Mutating a nanobody against the Anatolevirus minor tail protein

Target, the minor tail protein of Anatolevirus (possibly a single domain of it): MTISAKPAIIFADIVLSVGRETRIGFRLFDRERTPIDVSGARASITVTDRHKALLLTAEGVAQDNTVMFFLESPQTVPDVGEYVATIDQNPFNQPRVAQGLVRFDRTATR

Starting binder, a 118-residue nanobody: EVQLQASGGGLVQPGGSLRLSCAASGINLGTMDTSWYRQAPGKQREVVATITSSGSTSYQDSVEGRFTISRDMAKNTVYLQMNSLKPEDTAVYFCNAEYGGGSGVLYWGQGTQVTVSS

Predicted complex (target, then binder):
Amino acid sequence: MTISAKPAIIFADIVLSVGRETRIGFRLFDRERTPIDVSGARASITVTDRHKALLLTAEGVAQDNTVMFFLESPQTVPDVGEYVATIDQNPFNQPRVAQGLVRFDRTATR
Amino acid sequence: EVQLQASGGGLVQPGGSLRLSCAASGINLGTMDTSWYRQAPGKQREVVATITSSGSTSYQDSVEGRFTISRDMAKNTVYLQMNSLKPEDTAVYFCNAEYGGGSGVLYWGQGTQVTVSS
């Protein structure tokens, strides 16, 4: 499968629930704000602490212009980390689609 | 904890009604656009109804007039009232929430099964 346009990178912070699964997605557009069909592409996300130590990684599900990740945070994490999400449409092109900070939320009810 | 919890599904006969609830924690649905999606076996997920942060609603053509999206901000919950149900409405229903203005970041809830058959 081939993505015909380059995604504009989403620069946004996200929130993950500590020790639980968070379902988060990214809606993708090119630089001219046209939705990009990423159905069938492989998507991945990497979350690290601020020293680039790995905290979690996951493959996502891509459908229409959205990639969705099911992220299970470990119990032991810093207050803030970083993430990068990519899509893999072929061996020569794995563009970033989103990046930013991760805030780890430890509250059980909020 | 950031969660969207969809509930209220079930088995119902054609012509029946169900009310789905999408309750949120860790995020405020009053400042977000909330959508109901559905996915039938072997099909791609499709949007059913949306309520924006300003309260505007929109519907897929096949459900307009039968389904109503609404919200209760005191309970941080969005509802989908489904009337005149048909077998083709059978699917897993999901809610998601996206920050207003189309930021590109959204959160998804677990789904609830709706089955319409005699």

The site lay mainly on the target's strands. Binder residues 104 to 108, spanning the end of CDR3 and the start of the following framework, ran alongside target Arg23 to Arg27 and made backbone hydrogen bonds with that stretch. The binder's N-terminus lay against target Val15, Ser17, Arg20, Asp105 and Thr107. Numbering is sequential along each chain and follows no antibody scheme.

All structures and binding effects here were computed, and none was checked by experiment. Each variant carried one binder mutation and was compared with the reference, meaning the best design up to that point.

Variant 1. p.Thr57Ile changed a CDR2 residue that had no lasting contact with the target. Predicted binding stayed about the same, and the starting design remained the reference. Isoleucine made no stable contact either, so exchanging a hydroxyl for more hydrocarbon probably mattered little this far from the interface.

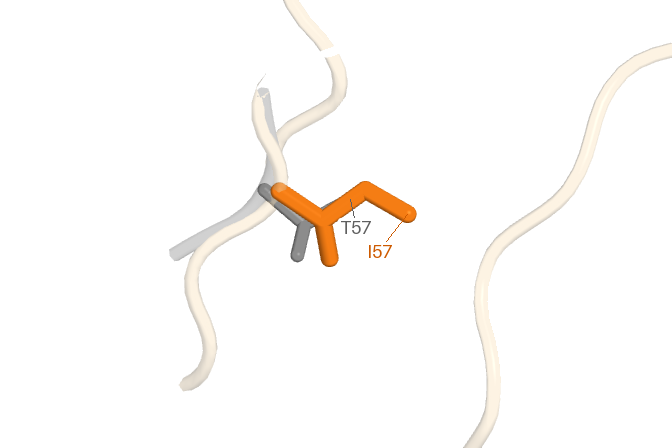
The p.Thr57Ile site, with the old side chain in gray and the new in orange; target residues, blue in these close-ups, are too distant to appear. The close-ups each come from a single predicted structure, whose polar contacts are dashed; some don't hold up in repeat predictions, and the text doesn't count them.

Variant 2. p.Gly26Ala added a methyl group in CDR1, where the glycine had no steady hold on the target. It was predicted to boost binding and became the reference. Ala26 packed against target Asp105 and hydrogen-bonded through its backbone to target Arg103, while binder Val2 gained contact with target Leu16. Alanine is less flexible than glycine and may have steadied the loop in a useful position.

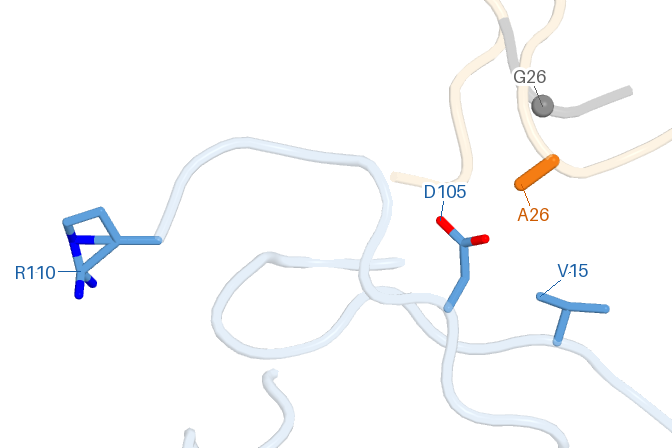
p.Gly26Ala beside target Val15, Asp105 and Arg110.

Variant 3. p.Ala26His put an imidazole ring in place of the methyl that rested on target Asp105. Expected affinity fell sharply, so alanine stayed. The complex could not be modelled reliably, leaving no contacts to interpret. A plausible reading is that the position had room for a methyl but not a ring.

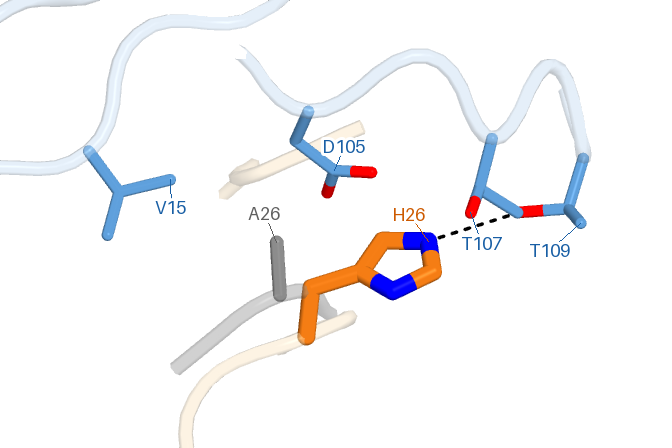
p.Ala26His with target Val15, Asp105, Thr107 and Thr109.

Variant 4. p.Leu106Ile moved the branch point of a CDR3 side chain that lay on target Gly25 and Arg27, its backbone bonded to Gly25. The modelled interaction got weaker, and leucine was retained. Isoleucine kept those same contacts. Elsewhere, binder Glu98 and Val105 gained packing, but Glu1 lost a hydrogen bond to target Thr107 and Val2 left target Leu16. Branching next to the backbone may have shifted the binder slightly, although the local contacts did not explain the loss.

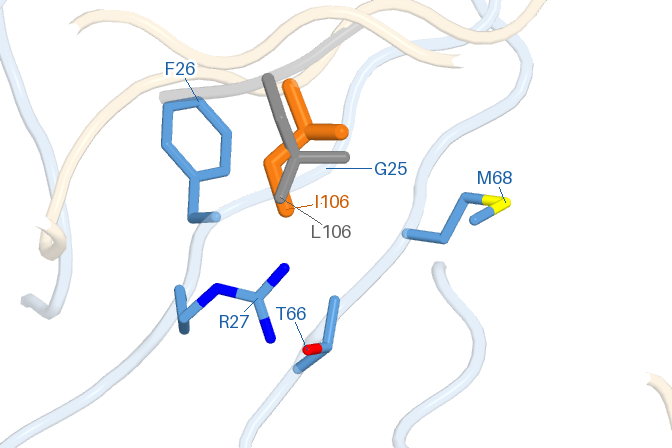
p.Leu106Ile among target Gly25, Phe26, Arg27, Thr66 and Met68.

Variant 5. p.Val105Thr swapped a methyl for a hydroxyl in a CDR3 residue nestled against target Ile24 and Phe26. This was computed to be highly unfavorable and was dropped. No dependable binding pose emerged. Since threonine and valine have nearly the same shape, the likely cost was placing a polar group against hydrophobic side chains that could offer it no hydrogen bond.

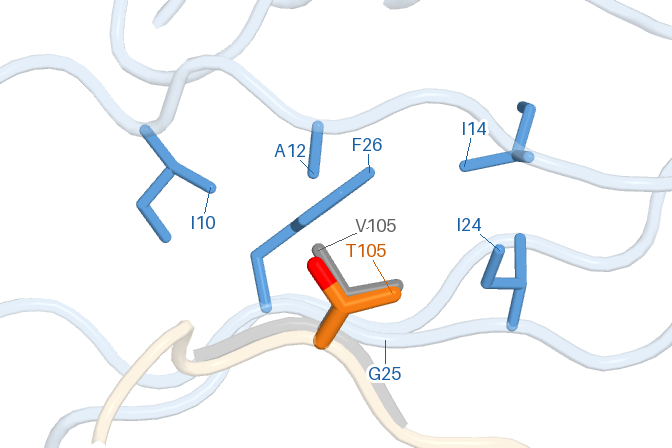
p.Val105Thr with target Ile10, Ala12, Ile14, Ile24 and Phe26.

Variant 6. p.Ser103Thr added a methyl to a CDR3 serine that only grazed target Ile10. It was expected to enhance affinity greatly and became the new reference. Thr103 itself just brushed target Ile10 and Ala12, and the larger changes lay elsewhere. Binder Tyr99 now packed on target Ala12 and hydrogen-bonded to the backbone of Asp13, and binder Gln3 reached target Thr109, though binder Gln110 lost contact with target Arg23. The branched threonine may have favored a loop shape that brought Tyr99 into place.

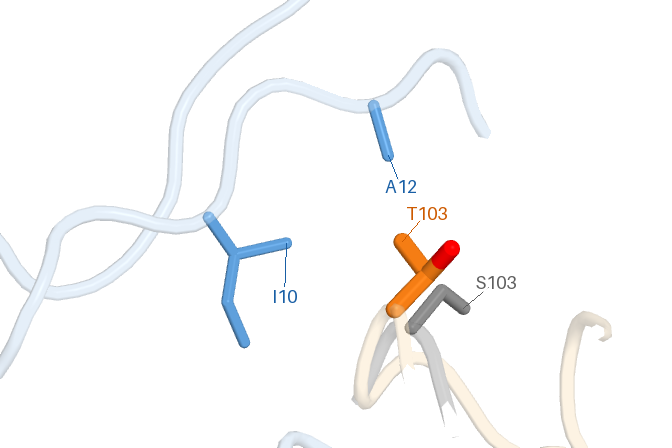
p.Ser103Thr near target Ile10 and Ala12.

Variant 7. p.Tyr107Glu replaced a CDR3 tyrosine that packed on target Thr22 and Ile24 and hydrogen-bonded to the backbone of Val15. The mutation was predicted to diminish binding severely, and the reference stood. The variant had no trustworthy pose. Glutamate presumably could not supply the ring's packing or the hydroxyl's hydrogen-bond donor, and it brought a charge to a partly nonpolar surface.

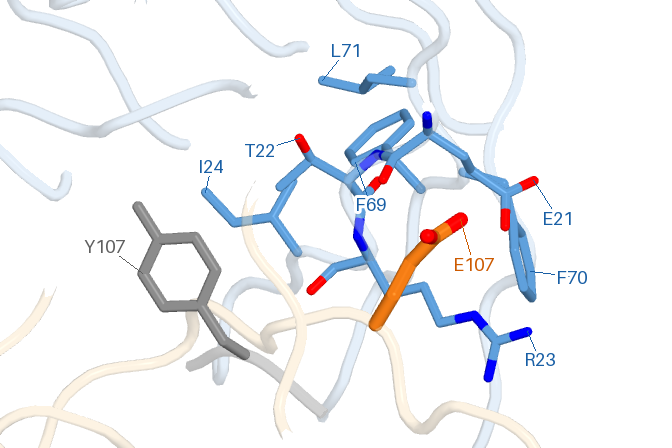
p.Tyr107Glu laid onto the earlier design's pose, with target Thr22, Arg23, Ile24 and Phe70 among the residues drawn.

Variant 8. p.Thr103Asn put an amide where threonine lightly touched target Ile10 and Ala12. The modelled interaction got much weaker, so threonine was kept. Asparagine still skimmed Ile10, but the contacts that had arrived with Thr103 disappeared: binder Tyr99 left target Ala12 and Asp13, and binder Gln3 left target Thr109. This supported the idea that threonine acted through loop shape, in a way neither serine nor asparagine reproduced.

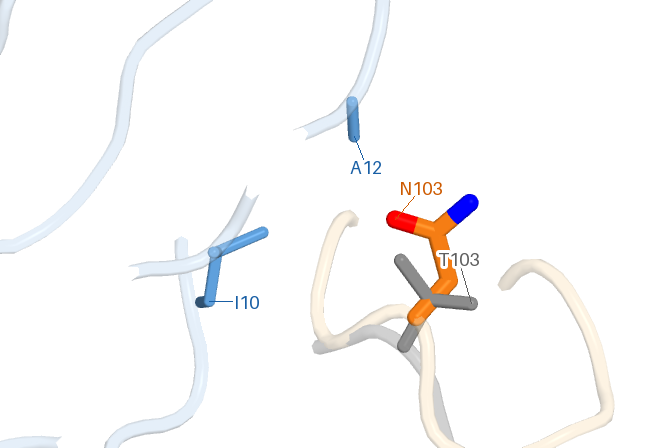
p.Thr103Asn alongside target Ile10 and Ala12.

Variant 9. p.Tyr99Arg exchanged the CDR3 ring that rested on target Ala12 and bonded to the Asp13 backbone for a long, positively charged side chain. A large drop in affinity was predicted, and the mutation was discarded. Arginine made only faint contact with Asp13 and formed no salt bridge with it. Binder Val2, Gln3 and Ala26 also lost contacts, suggesting that the tyrosine helped seat the binder as a whole.

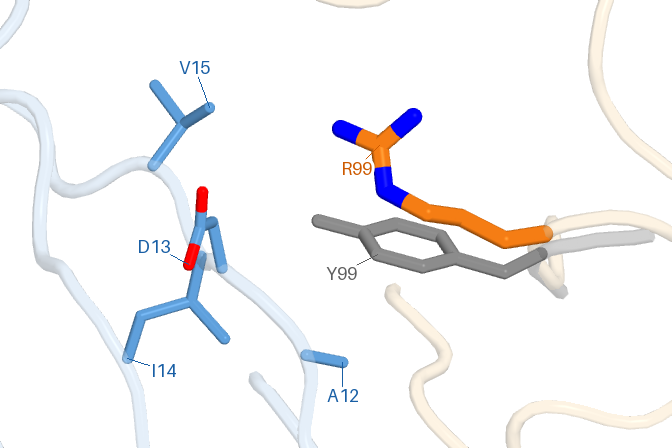
p.Tyr99Arg facing target Ala12, Asp13, Ile14 and Val15.

Variant 10. p.Tyr99Val tried a short hydrophobic residue in place of the same tyrosine and its contacts with target Ala12 and Asp13. The computed effect was strongly unfavorable, leaving the reference unchanged. Valine had no persistent target contact, probably for lack of reach. Binder Gln110 regained target Arg23, but binder Gln3 came away from target Thr109 and binder Val105 from target Ile24.

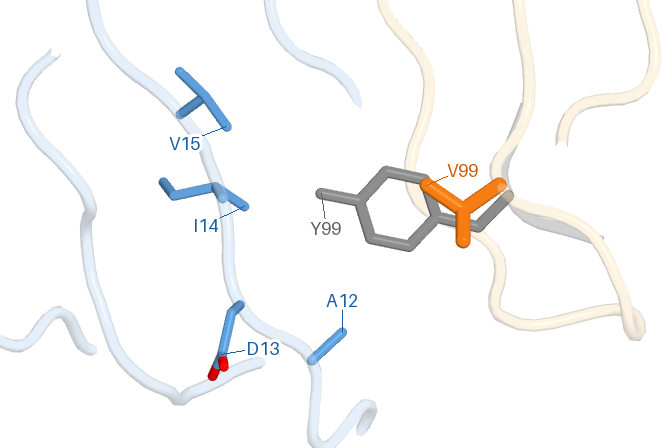
p.Tyr99Val and the target stretch from Ala12 to Val15.

Variant 11. p.Tyr99Ile offered a slightly longer aliphatic side chain where tyrosine met target Ala12 and Asp13. It was expected to reduce affinity substantially and was not adopted. Isoleucine scarcely reached Asp13. Binder Glu1 gained a hydrogen bond to target Thr109, while Gln3, Ala26 and Val105 each lost contacts. Extra hydrocarbon apparently could not replace a ring with a polar tip.

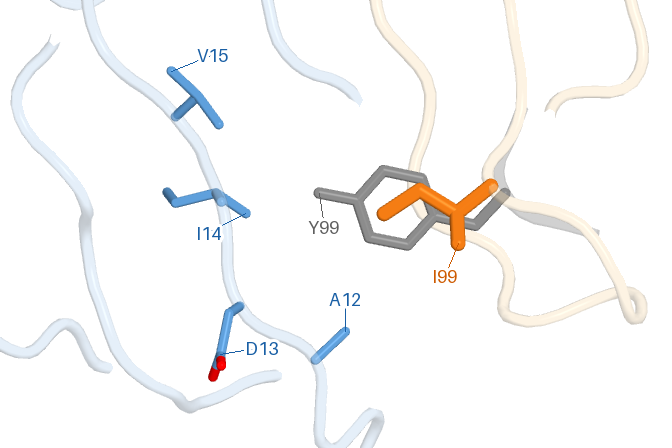
p.Tyr99Ile opposite target Ala12, Asp13, Ile14 and Val15.

Variant 12. p.Leu106Ser substituted a small polar residue for the leucine covering target Gly25 and Arg27. Modelled binding weakened greatly, and leucine stayed. Serine preserved the backbone pairing and added a side-chain hydrogen bond to the Gly25 backbone, but the packing was gone. Binder Glu1 picked up target Ser17, whereas Val2, Gln3 and Ala26 lost contacts. Covering this surface seemed to be worth more than an extra hydrogen bond.

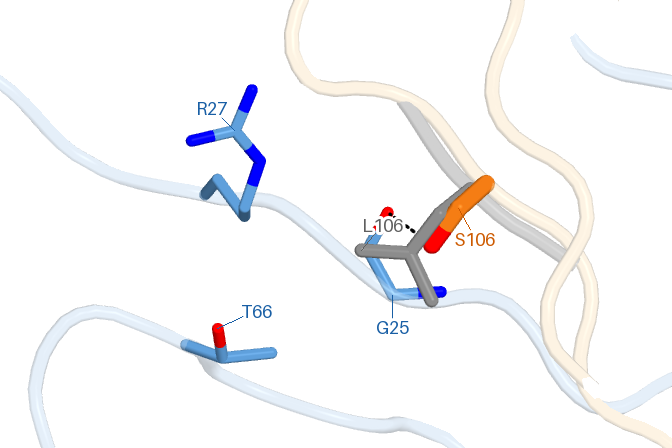
p.Leu106Ser with target Gly25, Arg27 and Thr66.

Variant 13. p.Tyr99Phe removed only the hydroxyl from the tyrosine that engaged target Ala12 and the Asp13 backbone. This was predicted to diminish binding markedly, so tyrosine remained. Phenylalanine held no steady contact, even with Ala12, and binder Ala26 lost target Arg103 and Asp105 while Val2 lost target Leu16. The hydroxyl's hydrogen bond therefore probably anchored the ring, an anchor that none of the replacements at this position reproduced.

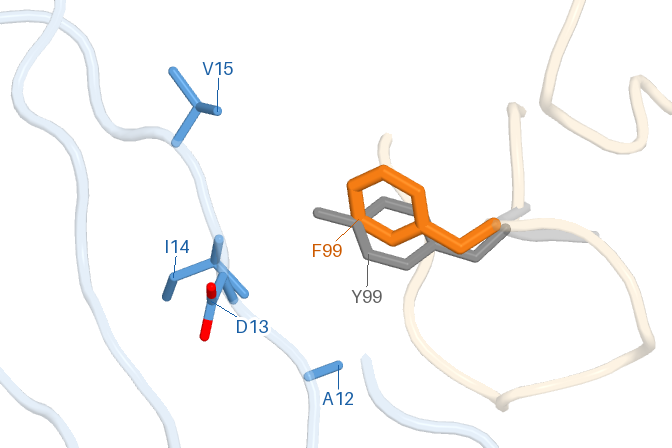
p.Tyr99Phe next to target Ala12, Asp13, Ile14 and Val15.

Variant 14. p.Leu106Phe placed an aromatic ring where leucine lay over target Gly25 and Arg27. The modelled interaction got stronger, and this variant took over as the reference. Phenylalanine kept the backbone bond and the existing packing, and extended to target Phe26, Thr66 and Met68. Because Gly25 has no side chain, it likely left a shallow hollow that a broad ring filled better than leucine, isoleucine or serine.

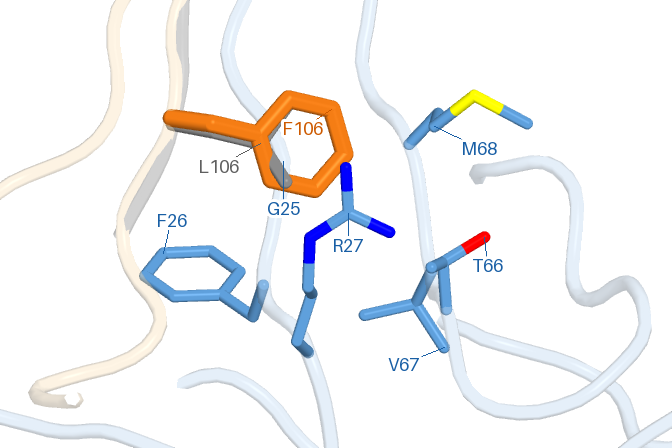
p.Leu106Phe with target Gly25, Phe26, Arg27, Thr66, Val67 and Met68.

Variant 15. p.Val105Ile lengthened by one carbon the side chain packed against target Ile24 and Phe26. The mutation was computed to be unfavorable, and valine was kept. Isoleucine touched more of the target, adding Ile10, Ala12 and Ile14, but binder Tyr99 lost its hydrogen bond to target Asp13 and binder Val2 lost target Leu16. The added bulk may have crowded the spot where Tyr99 docked. Together with the threonine result, this suggested a need for both valine's size and its nonpolar character.

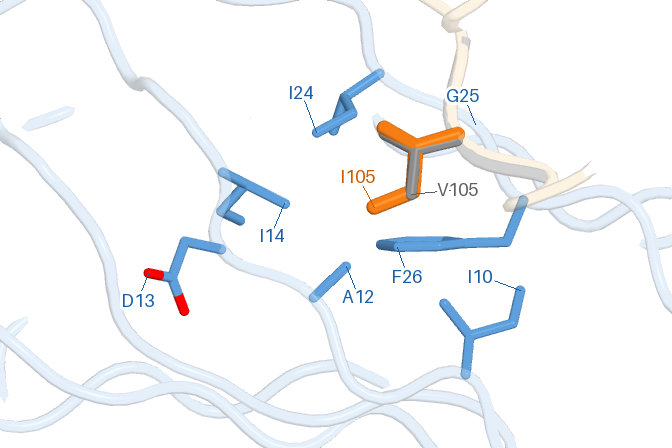
p.Val105Ile amid target Ile10, Ala12, Ile14, Ile24 and Phe26.

Variant 16. p.Phe106Val shrank the ring that spanned target Gly25, Phe26, Arg27, Thr66 and Met68 to a small branched group. Expected affinity dropped steeply, so phenylalanine stayed. Valine retained the backbone bond to Gly25 but packed only on Arg27. Binder Trp108 also lost its packing on target Arg23 and Ile24, and Glu1 lost a hydrogen bond to target Thr107. Valine was probably too short to cover the hollow, and it shared isoleucine's branching next to the backbone.

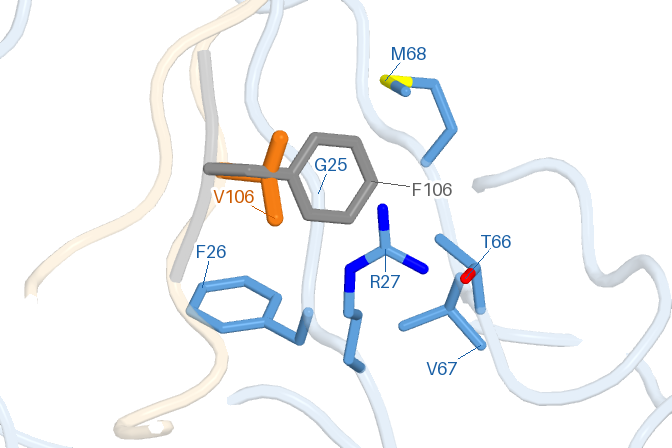
p.Phe106Val with target Gly25 to Arg27 and Thr66 to Met68.

Variant 17. p.Tyr107Val put a small nonpolar residue in place of the tyrosine touching target Thr22, Ile24 and the Val15 backbone. It was predicted to diminish binding heavily and was set aside. Valine kept only the Ile24 contact. Hydrogen bonds from binder Glu1, Tyr99 and Gly102 to target Thr107, Asp13 and Arg33, respectively, also went. The tyrosine's span between the two target strands may have held the wider interface in register.

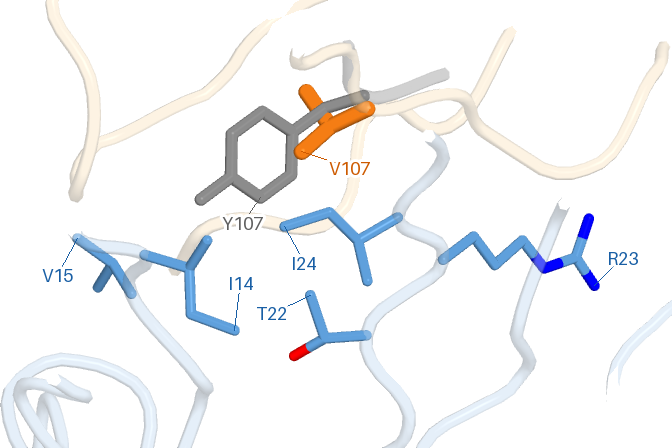
p.Tyr107Val with target Ile14, Val15, Thr22, Arg23 and Ile24.

Variant 18. p.Gly104Asp gave an acidic side chain to a CDR3 glycine whose backbone paired with that of target Arg27. The computed outcome was very unfavorable, and glycine remained. Aspartate kept the pairing, packed on target Ile10, Arg27 and Phe29, and formed a salt bridge with target Arg33, although binder Gly102 lost its bond to that arginine. These contacts did not account for so large a loss. Backbone strain or the cost of partly burying a charge may have contributed.

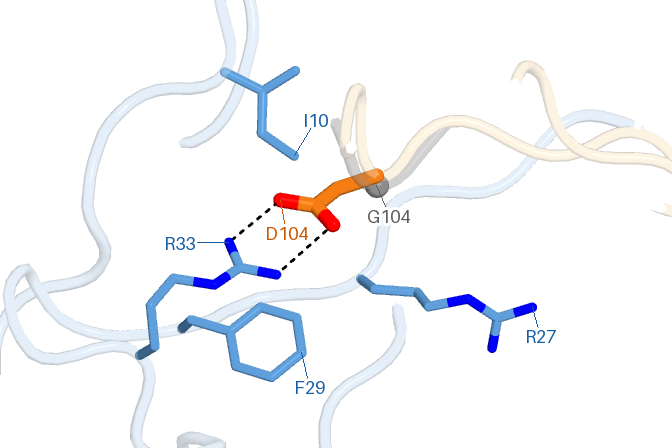
p.Gly104Asp among target Ile10, Arg27, Phe29 and Arg33.

Variant 19. p.Tyr107Ile brought a larger aliphatic residue to the position where tyrosine bridged the target's Val15 backbone, Thr22 and Ile24. The modelled interaction got far weaker, and the reference was unchanged. Isoleucine only brushed target Arg23 and Ile24, and binder Glu1, Val2 and Ala26 lost contacts. Like glutamate and valine, it lacked the ring and distant hydroxyl that this position appeared to need.

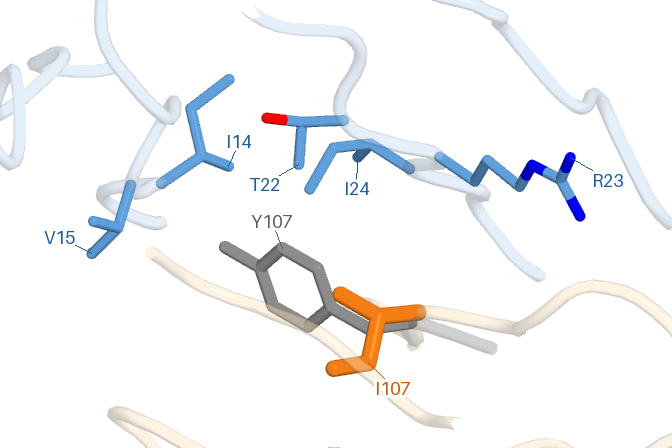
p.Tyr107Ile beside target Ile14, Val15, Thr22, Arg23 and Ile24.

The best design overall was variant 14, carrying p.Gly26Ala + p.Ser103Thr + p.Leu106Phe. Its interface was modelled with confidence, and it was predicted to bind far more strongly than the starting nanobody.

Final sequence: EVQLQASGGGLVQPGGSLRLSCAASAINLGTMDTSWYRQAPGKQREVVATITSSGSTSYQDSVEGRFTISRDMAKNTVYLQMNSLKPEDTAVYFCNAEYGGGTGVFYWGQGTQVTVSS

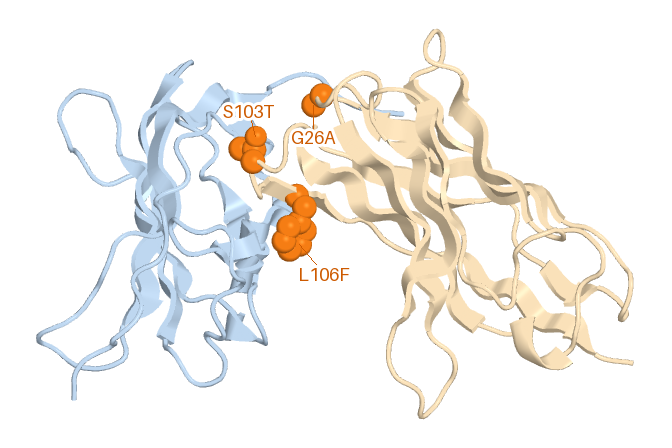
The whole final complex, with the target in pale blue, the binder in pale orange and the side chains that differ from the start as orange spheres.

Overall, the predictions favored a binder that paired its backbone with target Arg23 to Arg27 and carried closely fitted side chains along that strand. On the binder, that meant glycine at 104, valine at 105 against target Ile24 and Phe26, and phenylalanine at 106 over target Gly25 and Met68. They favored tyrosines at binder positions 99 and 107, whose hydroxyls could reach the backbones of target Asp13 and Val15. Threonine at 103 and alanine at 26 were the preferred supporting residues. Binder Glu1, Val2, Glu98 and Trp108 also contributed contacts, including salt bridges from the glutamates to target Arg20 and Arg27, but were never varied.

The predictions argued against replacing either tyrosine, against histidine at 26, asparagine at 103 or aspartate at 104, against added polarity or bulk at 105, and against small or beta-branched residues at 106. Extra contacts tended not to help when they came at the cost of existing ones.